# Interface substitutions in a minibinder against CbpM

The target was the chaperone modulator CbpM from Alphaproteobacteria.

Target sequence: MMRADEIVKAITALRRSDLDTWLSEKLIFAQEWEGEPIFSAMECARIRLICMLRYELEIDPETLPVVLSLVDQLYQTRQRLLSLAAAVAAQDESVQAAVFASLGRECGSACKKDPVSGVIGV

Starting binder sequence: SESFIEKAKSIKNQEELFEFIPELLKFAKEEFEKAGKSKEEGREFLLEEIESFSEDETLEEALKEFKERLKEFLAS

Backbone model:
Amino acid sequence: MMRADEIVKAITALRRSDLDTWLSEKLIFAQEWEGEPIFSAMECARIRLICMLRYELEIDPETLPVVLSLVDQLYQTRQRLLSLAAAVAAQDESVQAAVFASLGRECGSACKKDPVSGVIGV
Amino acid sequence: SESFIEKAKSIKNQEELFEFIPELLKFAKEEFEKAGKSKEEGREFLLEEIESFSEDETLEEALKEFKERLKEFLAS
């Protein structure tokens, strides 16, 4: 965990006013310790990414939230896929087969529910 | 750039992702400079790549496509 004054000292290009702006715009989040903002290791890494985007790549302030949202989505999508795979692996074999068939076809499930056949009651 | 794909496969949490992305961007910036690309051209390429990441791709798939498009951009 790092205080705001510590991370500003650790990152040469970072100005405290920019850090405060990103906090107010909710691009980064701080916890509070003894009345002062503190940042987790994850948030410090996010602040370093923002510094790269703004100071090295000179990406405009209005573009910054879009970029951060896309980076967050990349991680979230990967985590959702891993969670889905774990949930499917915990199911019985017939559920696993139905999920994988649906994913592979990407077309609706009508043919699996044919009744009359009711091949799937499962 | 091959090592970046292998690093991406080993990312276990969000902190590692946020540490990884700046390294990738720094590598791309250095390659733009070597190829004589302007800062504006490099930013436009990166913004287009970041926008394409939202098209239902995993990080590994996105990096493979990024690598191919970066090679084409640097050669153009």
């Amino acid at each position: 965990m790092m205080r705001a004054d510590e991370i500003v000292k650790a990152i040469t290009a970072l100005r405290r006013s920019d850090l405060d702006t990103w906090l107010s715009e909710k691009l980064i989040f701080a916890q509070e310790w003894e009345g002062e903002p503190i940042f987790s290791a994850m948030e410090c890494a996010r602040i370093r990414l923002i510094c790269m985007l703004r100071y090295e790549l000179e990406i405009d302030p209005e573009t910054l939230p879009v970029v951060l949202s896309l980076v967050d989505q990349l991680y979230q999508t990967r985590q959702r896929l891993l969670s889905l795979a774990a949930a499917v692996a915990a199911q019985d074999e017939s559920v696993q087969a139905a999920v994988f068939a649906s994913l592979g076809r990407e077309c609706g499930s009508a043919c699996k529910k044919d009744p009359v056949s009711g091949v799937i009651g499962v | 750039s091959e090592s970046f794909i292998e690093k991406a496969k080993s990312i276990k949490n969000q902190e590692e992702l946020f540490e990884f992305i700046p390294e990738l961007l720094k590598f791309a910036k250095e390659e733009f400079e070597k190829a004589g690309k302007s800062k504006e051209e490099g930013r436009e390429f990166l913004l287009e790549e970041i926008e394409s990441f939202s098209e239902d791709e995993t990080l590994e798939e996105a990096l493979k496509e990024f690598k191919e498009r970066l090679k084409e951009f640097l050669a153009s």

All structures and binding changes described here were predicted computationally, not measured.

## Helix 2 and the binder's loops

The first variant carried N13V/E15M/K29D. In the starting binder, the initial reference, loop residue N13 grazed target Y75, while on helix 2, E15 lay against target A41 and M42 and K29 formed a salt bridge with target E56. With these substitutions, predicted binding was compromised. No reliable complex emerged, but an aspartate at position 29 may have repelled target E56.

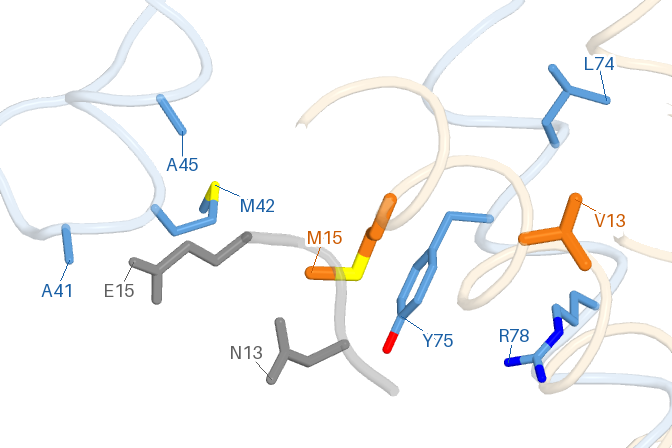
E15M and N13V, overlaid on the reference pose near target A41, M42 and Y75, with old side chains gray, new ones orange and target residues blue. Here and below, any dashes link polar atoms that lie close in one sampled model; the text follows the consensus of the predictions, so the two can differ.

S54T altered a loop residue with no persistent target contact. The variant underperformed the reference in modelled binding. Its placement was uncertain, and the contacts did not explain the loss.

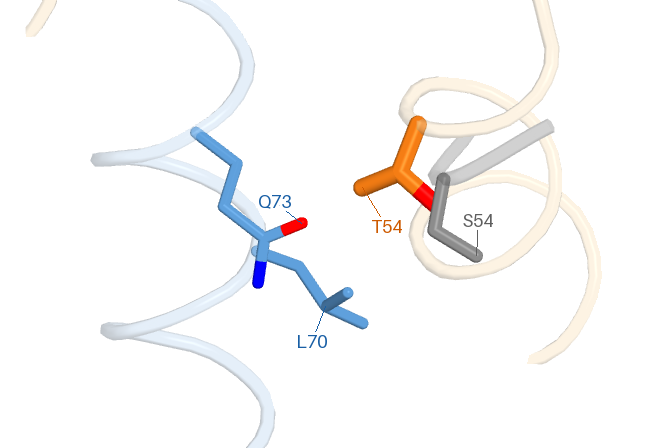
S54T near target L70 and Q73.

Q14E/F53L/T58E changed helix 2 residue Q14, which touched target M42 and Y75 and shared a backbone hydrogen bond with the latter, and loop residues F53 and T58, which met target L74 and brushed target L81, respectively. The prediction, in short, was worse binding. The binding mode was unresolved, though reduced cover of target L74 or the added negative charge could have contributed.

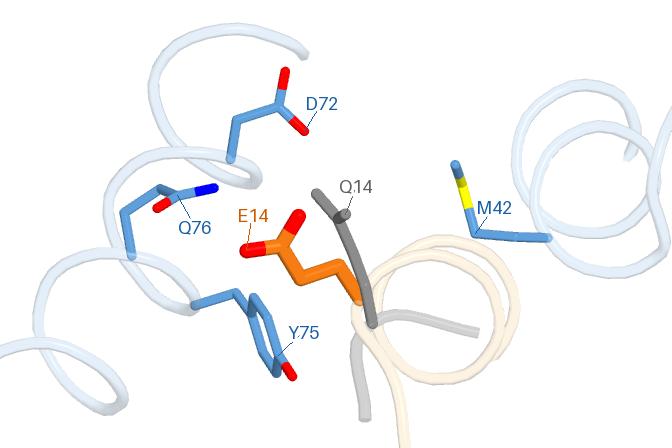
Q14E overlaid on the reference pose, with target M42, D72 and Y75.

E57M replaced a loop glutamate that only skimmed target L74 and T77. This variant was expected to bind much more tightly and became the reference. Methionine made the same marginal contacts, leaving the gain unexplained; removing a charge near a hydrophobic surface was one possible cause.

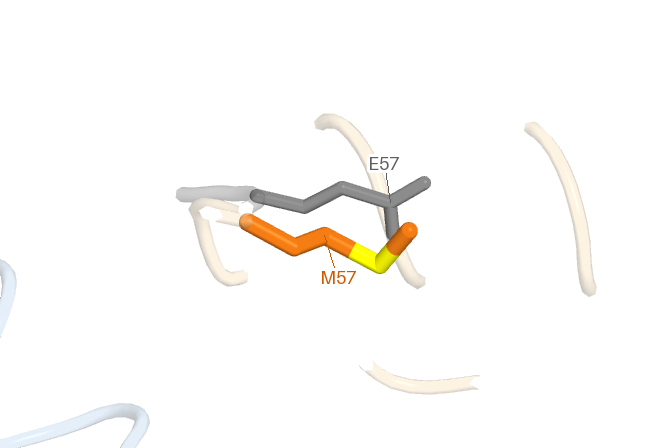
E57M, with no target residue close enough to be drawn.

## The central hydrophobic face

I21V shortened a helix 2 side chain that rested on target L49 and V71. Had it been adopted, binding would have been severely compromised, according to the prediction. No dependable pose was found, suggesting that even one methyl group mattered in filling this nonpolar site.

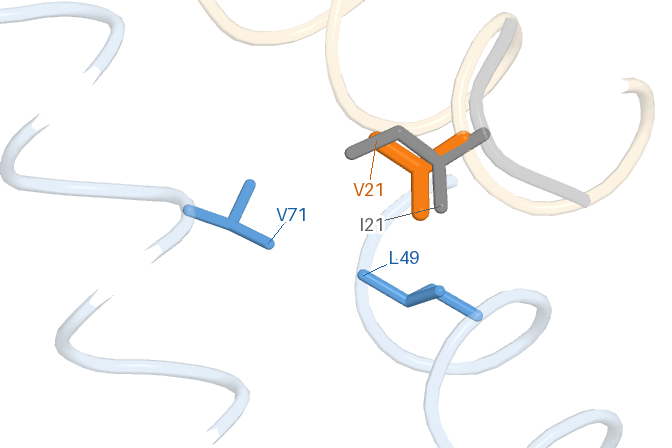
I21V beside target L49 and V71.

A8L/R43L/K64I spanned three helices. Binder A8 shared a backbone hydrogen bond with target R78, R43 hydrogen-bonded to the backbone of target L57 and touched target I59, and K64 had no stable partner. In computed binding, the variant fell far below the reference. It could not be placed reliably; leucine may have crowded position 8 or failed to replace the polar interactions of R43.

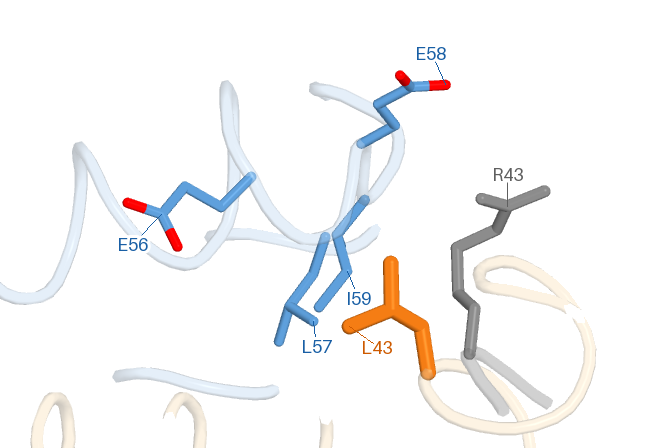
R43L overlaid on the reference pose, with target L57, E58 and I59.

Before K9I/F18V/F53R, binder K9 on helix 1 grazed target R78, F18 on helix 2 nestled among target M42, A45, R46, L49 and V71, and F53 covered target L74. In brief, much worse binding was predicted. The complex was poorly defined, perhaps because valine was too short for the F18 site or arginine brought charge against target L74.

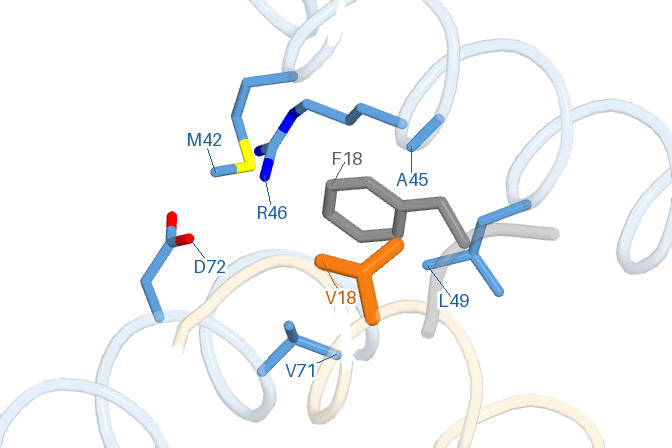
F18V among target M42, A45, R46, L49 and V71.

L25M changed a helix 2 leucine lying against target M52 and L57. Weaker binding than the reference was expected. Methionine kept target L57 but exchanged target M52 for L53, and its flexible chain possibly fitted less snugly.

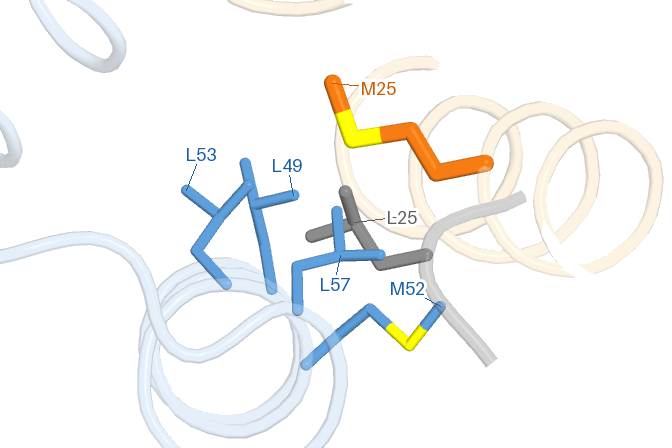
L25M with target M52, L53 and L57.

## The target's acidic loop and flanking helices

L47Y/E55G altered helix 3 residue L47, which touched target I59 and T63, and loop residue E55, which met target Q73 and shared a backbone hydrogen bond with target T77. With both substitutions made, predicted binding improved greatly, and the variant became the reference. Y47 retained the packing and added hydrogen bonds to the side chain and backbone of target D60, while G55 kept only the backbone bond. Elsewhere, binder Q14 gained a hydrogen bond to target D72, and binder K29 and R43 settled against target L57, although R43 lost its hydrogen bond there. The tyrosine's bonds offered a plausible explanation, but neither substitution was tested alone.

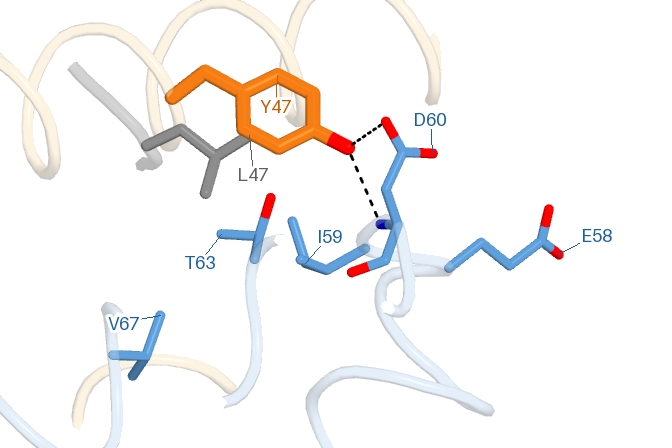
L47Y with target I59, D60 and T63.

Q14H/F18L/L59W involved Q14, against target M42, D72 and Y75; F18, in its pocket between target M42 and V71; and helix 4 residue L59, which skimmed target L74 and R78. Modelled binding paralleled the reference, which was retained. H14 preserved the hydrogen bond to target D72, L18 kept its neighbors except target L49, and W59 lay more fully on target L74 and R78. Binder E60 and A62 gained packing on target R78 and L74, respectively, but binder A8 and I11 lost their backbone bonds to target R78, and R43 left target L57. Gains and losses may have cancelled.

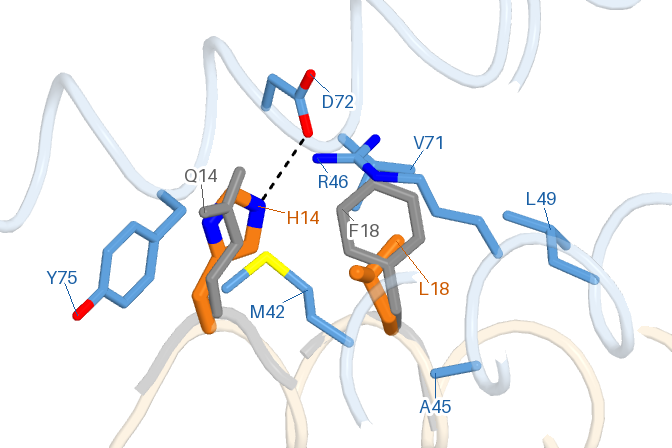
F18L and Q14H with target M42, L49, V71, D72 and Y75.

Y47K replaced the tyrosine that engaged target I59, D60 and T63. The computed verdict was much worse binding. Although lysine could in principle pair with target D60, no credible pose resulted, suggesting that charge could not replace the packing supplied by tyrosine or leucine.

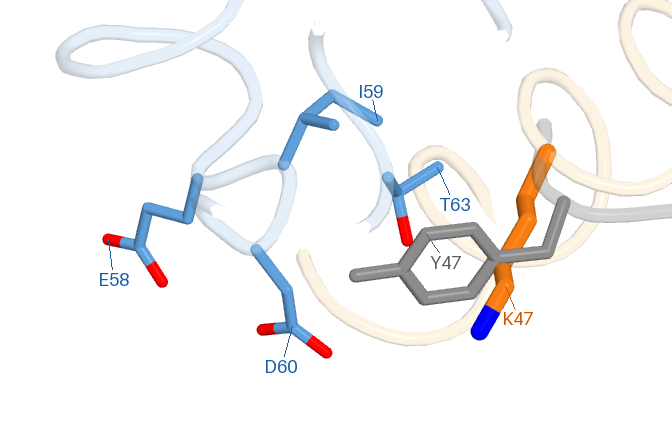
Y47K near target I59, D60 and T63.

K12A/N13A/L46Q changed two loop residues that brushed target Y75 and a helix 3 leucine resting on target L57. The variant was expected to bind far more weakly. Its contacts could not be assigned, but a polar amide at position 46 may have disrupted hydrophobic packing.

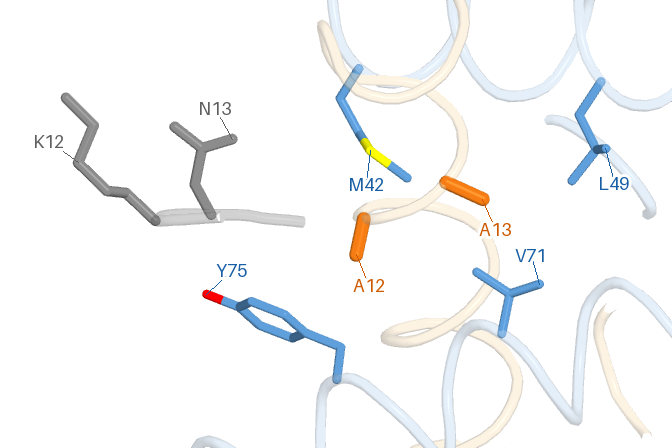
K12A and N13A overlaid on the reference pose, with target M42 and Y75.

## The surface around target M52

L25F/L59V enlarged binder L25, which contacted target M52 and L57, and shortened L59, at the fringe of target L74 and R78. If adopted, the pair was predicted to compromise binding. F25 traded target M52 for L53, V59 remained peripheral, and binder I50 lost contact with target L70. The ring may have nudged the helices out of their preferred fit.

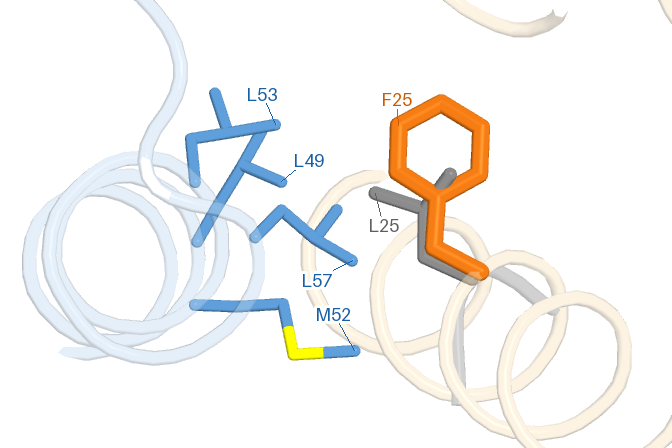
L25F with target M52, L53 and L57.

E15Y/L25F combined the same replacement of L25 with a tyrosine where E15 had touched target A41 and M42. Predicted binding underperformed the reference by a wide margin. No trustworthy complex was obtained; two larger side chains on helix 2 were perhaps difficult to accommodate together.

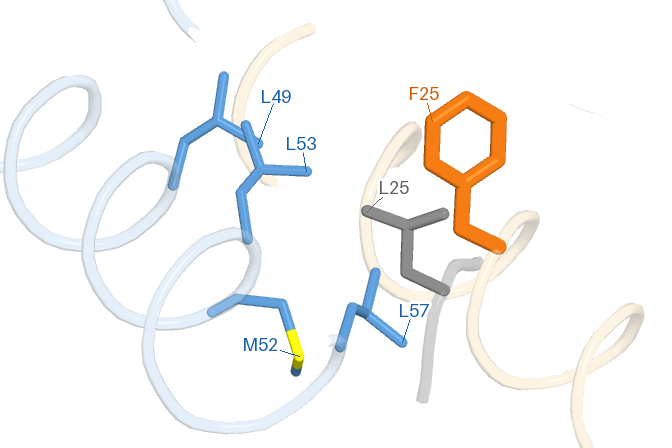
L25F amid target L49, M52, L53 and L57.

L25I/F53Q/L59Y altered L25, beside target M52 and L57; F53, now covering target L70 and L74; and L59, grazing target L74 and R78. Put briefly, the prediction was far worse binding. The pose was indeterminate, but lost hydrophobic cover at position 53 or altered branching at position 25 could have been responsible.

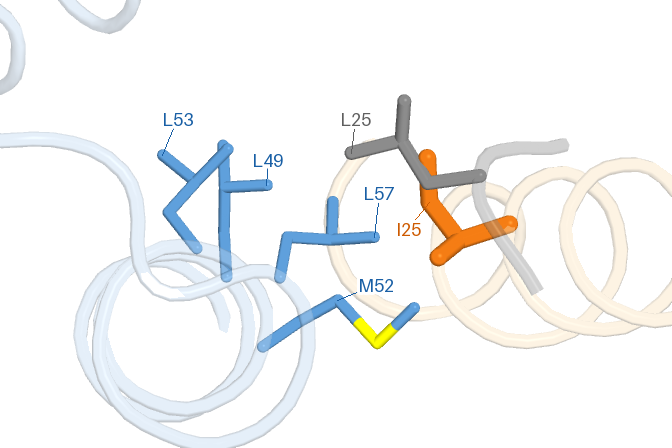
L25I overlaid on the reference pose, with target M52 and L57.

I11V/P22F/E40K changed loop residue I11, which shared a backbone hydrogen bond with target R78; helix 2 residue P22, against target L49 and M52; and helix 3 residue E40, which lacked a lasting contact. The variant was expected to bind more tightly and became the reference. V11 kept the backbone bond, K40 stayed unengaged, and F22 reached target R48 as well as L49 and M52. Binder L25, K26 and L46 gained contacts with target L53, M52 and I59, respectively, while binder Q14, F18 and R43 lost theirs with target D72, L49 and L57. Replacing a helical proline with a broad aromatic side chain plausibly helped, although its effect was not isolated.

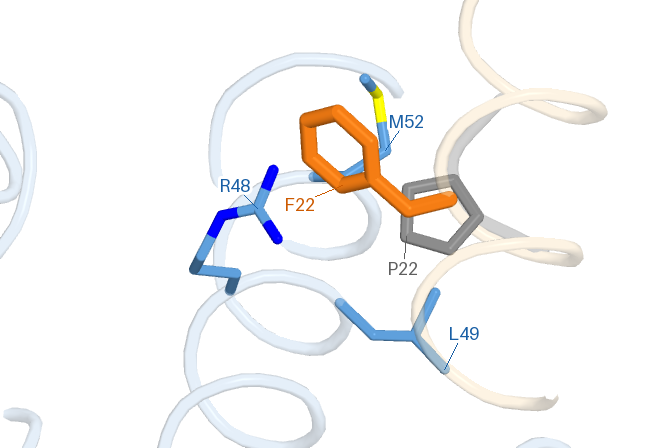
P22F with target R48, L49 and M52.

## The interface as a whole

The best design carried I11V/P22F/E40K/L47Y/E55G/E57M. It had a confidently modelled interface and was predicted to bind far better than the starting binder.

Final binder sequence: SESFIEKAKSVKNQEELFEFIFELLKFAKEEFEKAGKSKKEGREFLYEEIESFSGDMTLEEALKEFKERLKEFLAS

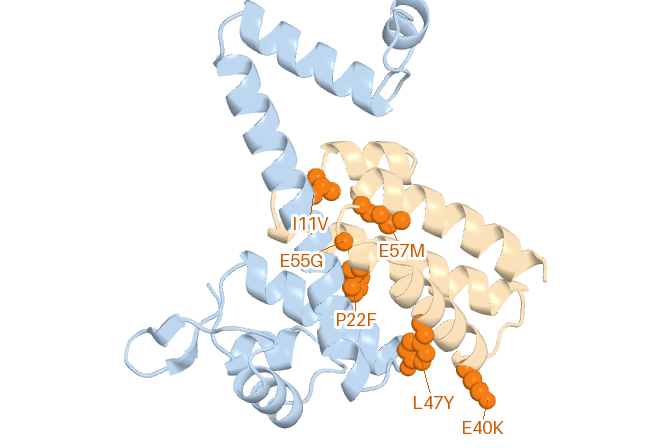
The final complex, with the target pale blue, the binder pale orange and side chains that differ from the start as orange spheres.

The predictions favored a continuous hydrophobic face. Binder L17, F18, I21, F22 and L25 covered the target helices around M42, L49, M52 and V71, and binder L46, I50 and F53 extended that cover across target L57, V67, L70 and L74. Shape appeared to matter: isoleucine was preferred to valine at position 21, and every variant replacing L25 fared worse, whereas leucine at position 18 was tolerated in one combination. Methionine was strongly preferred to glutamate at position 57, despite little direct contact.

Around this face, the favored design placed polar partners: binder K29 for target E56, binder K39 and R43 for target E58, and a tyrosine at position 47 that combined packing with hydrogen bonds to target D60. Target R78 paired with binder E60 and the backbone at positions 8 and 11, and target T77 with the backbone of binder G55. The predictions argued against lysine at position 47 and threonine at position 54. Less directly, the combined variants cautioned against reversing the charge of K29, shrinking F18 to valine, or putting polar side chains at positions 46 and 53.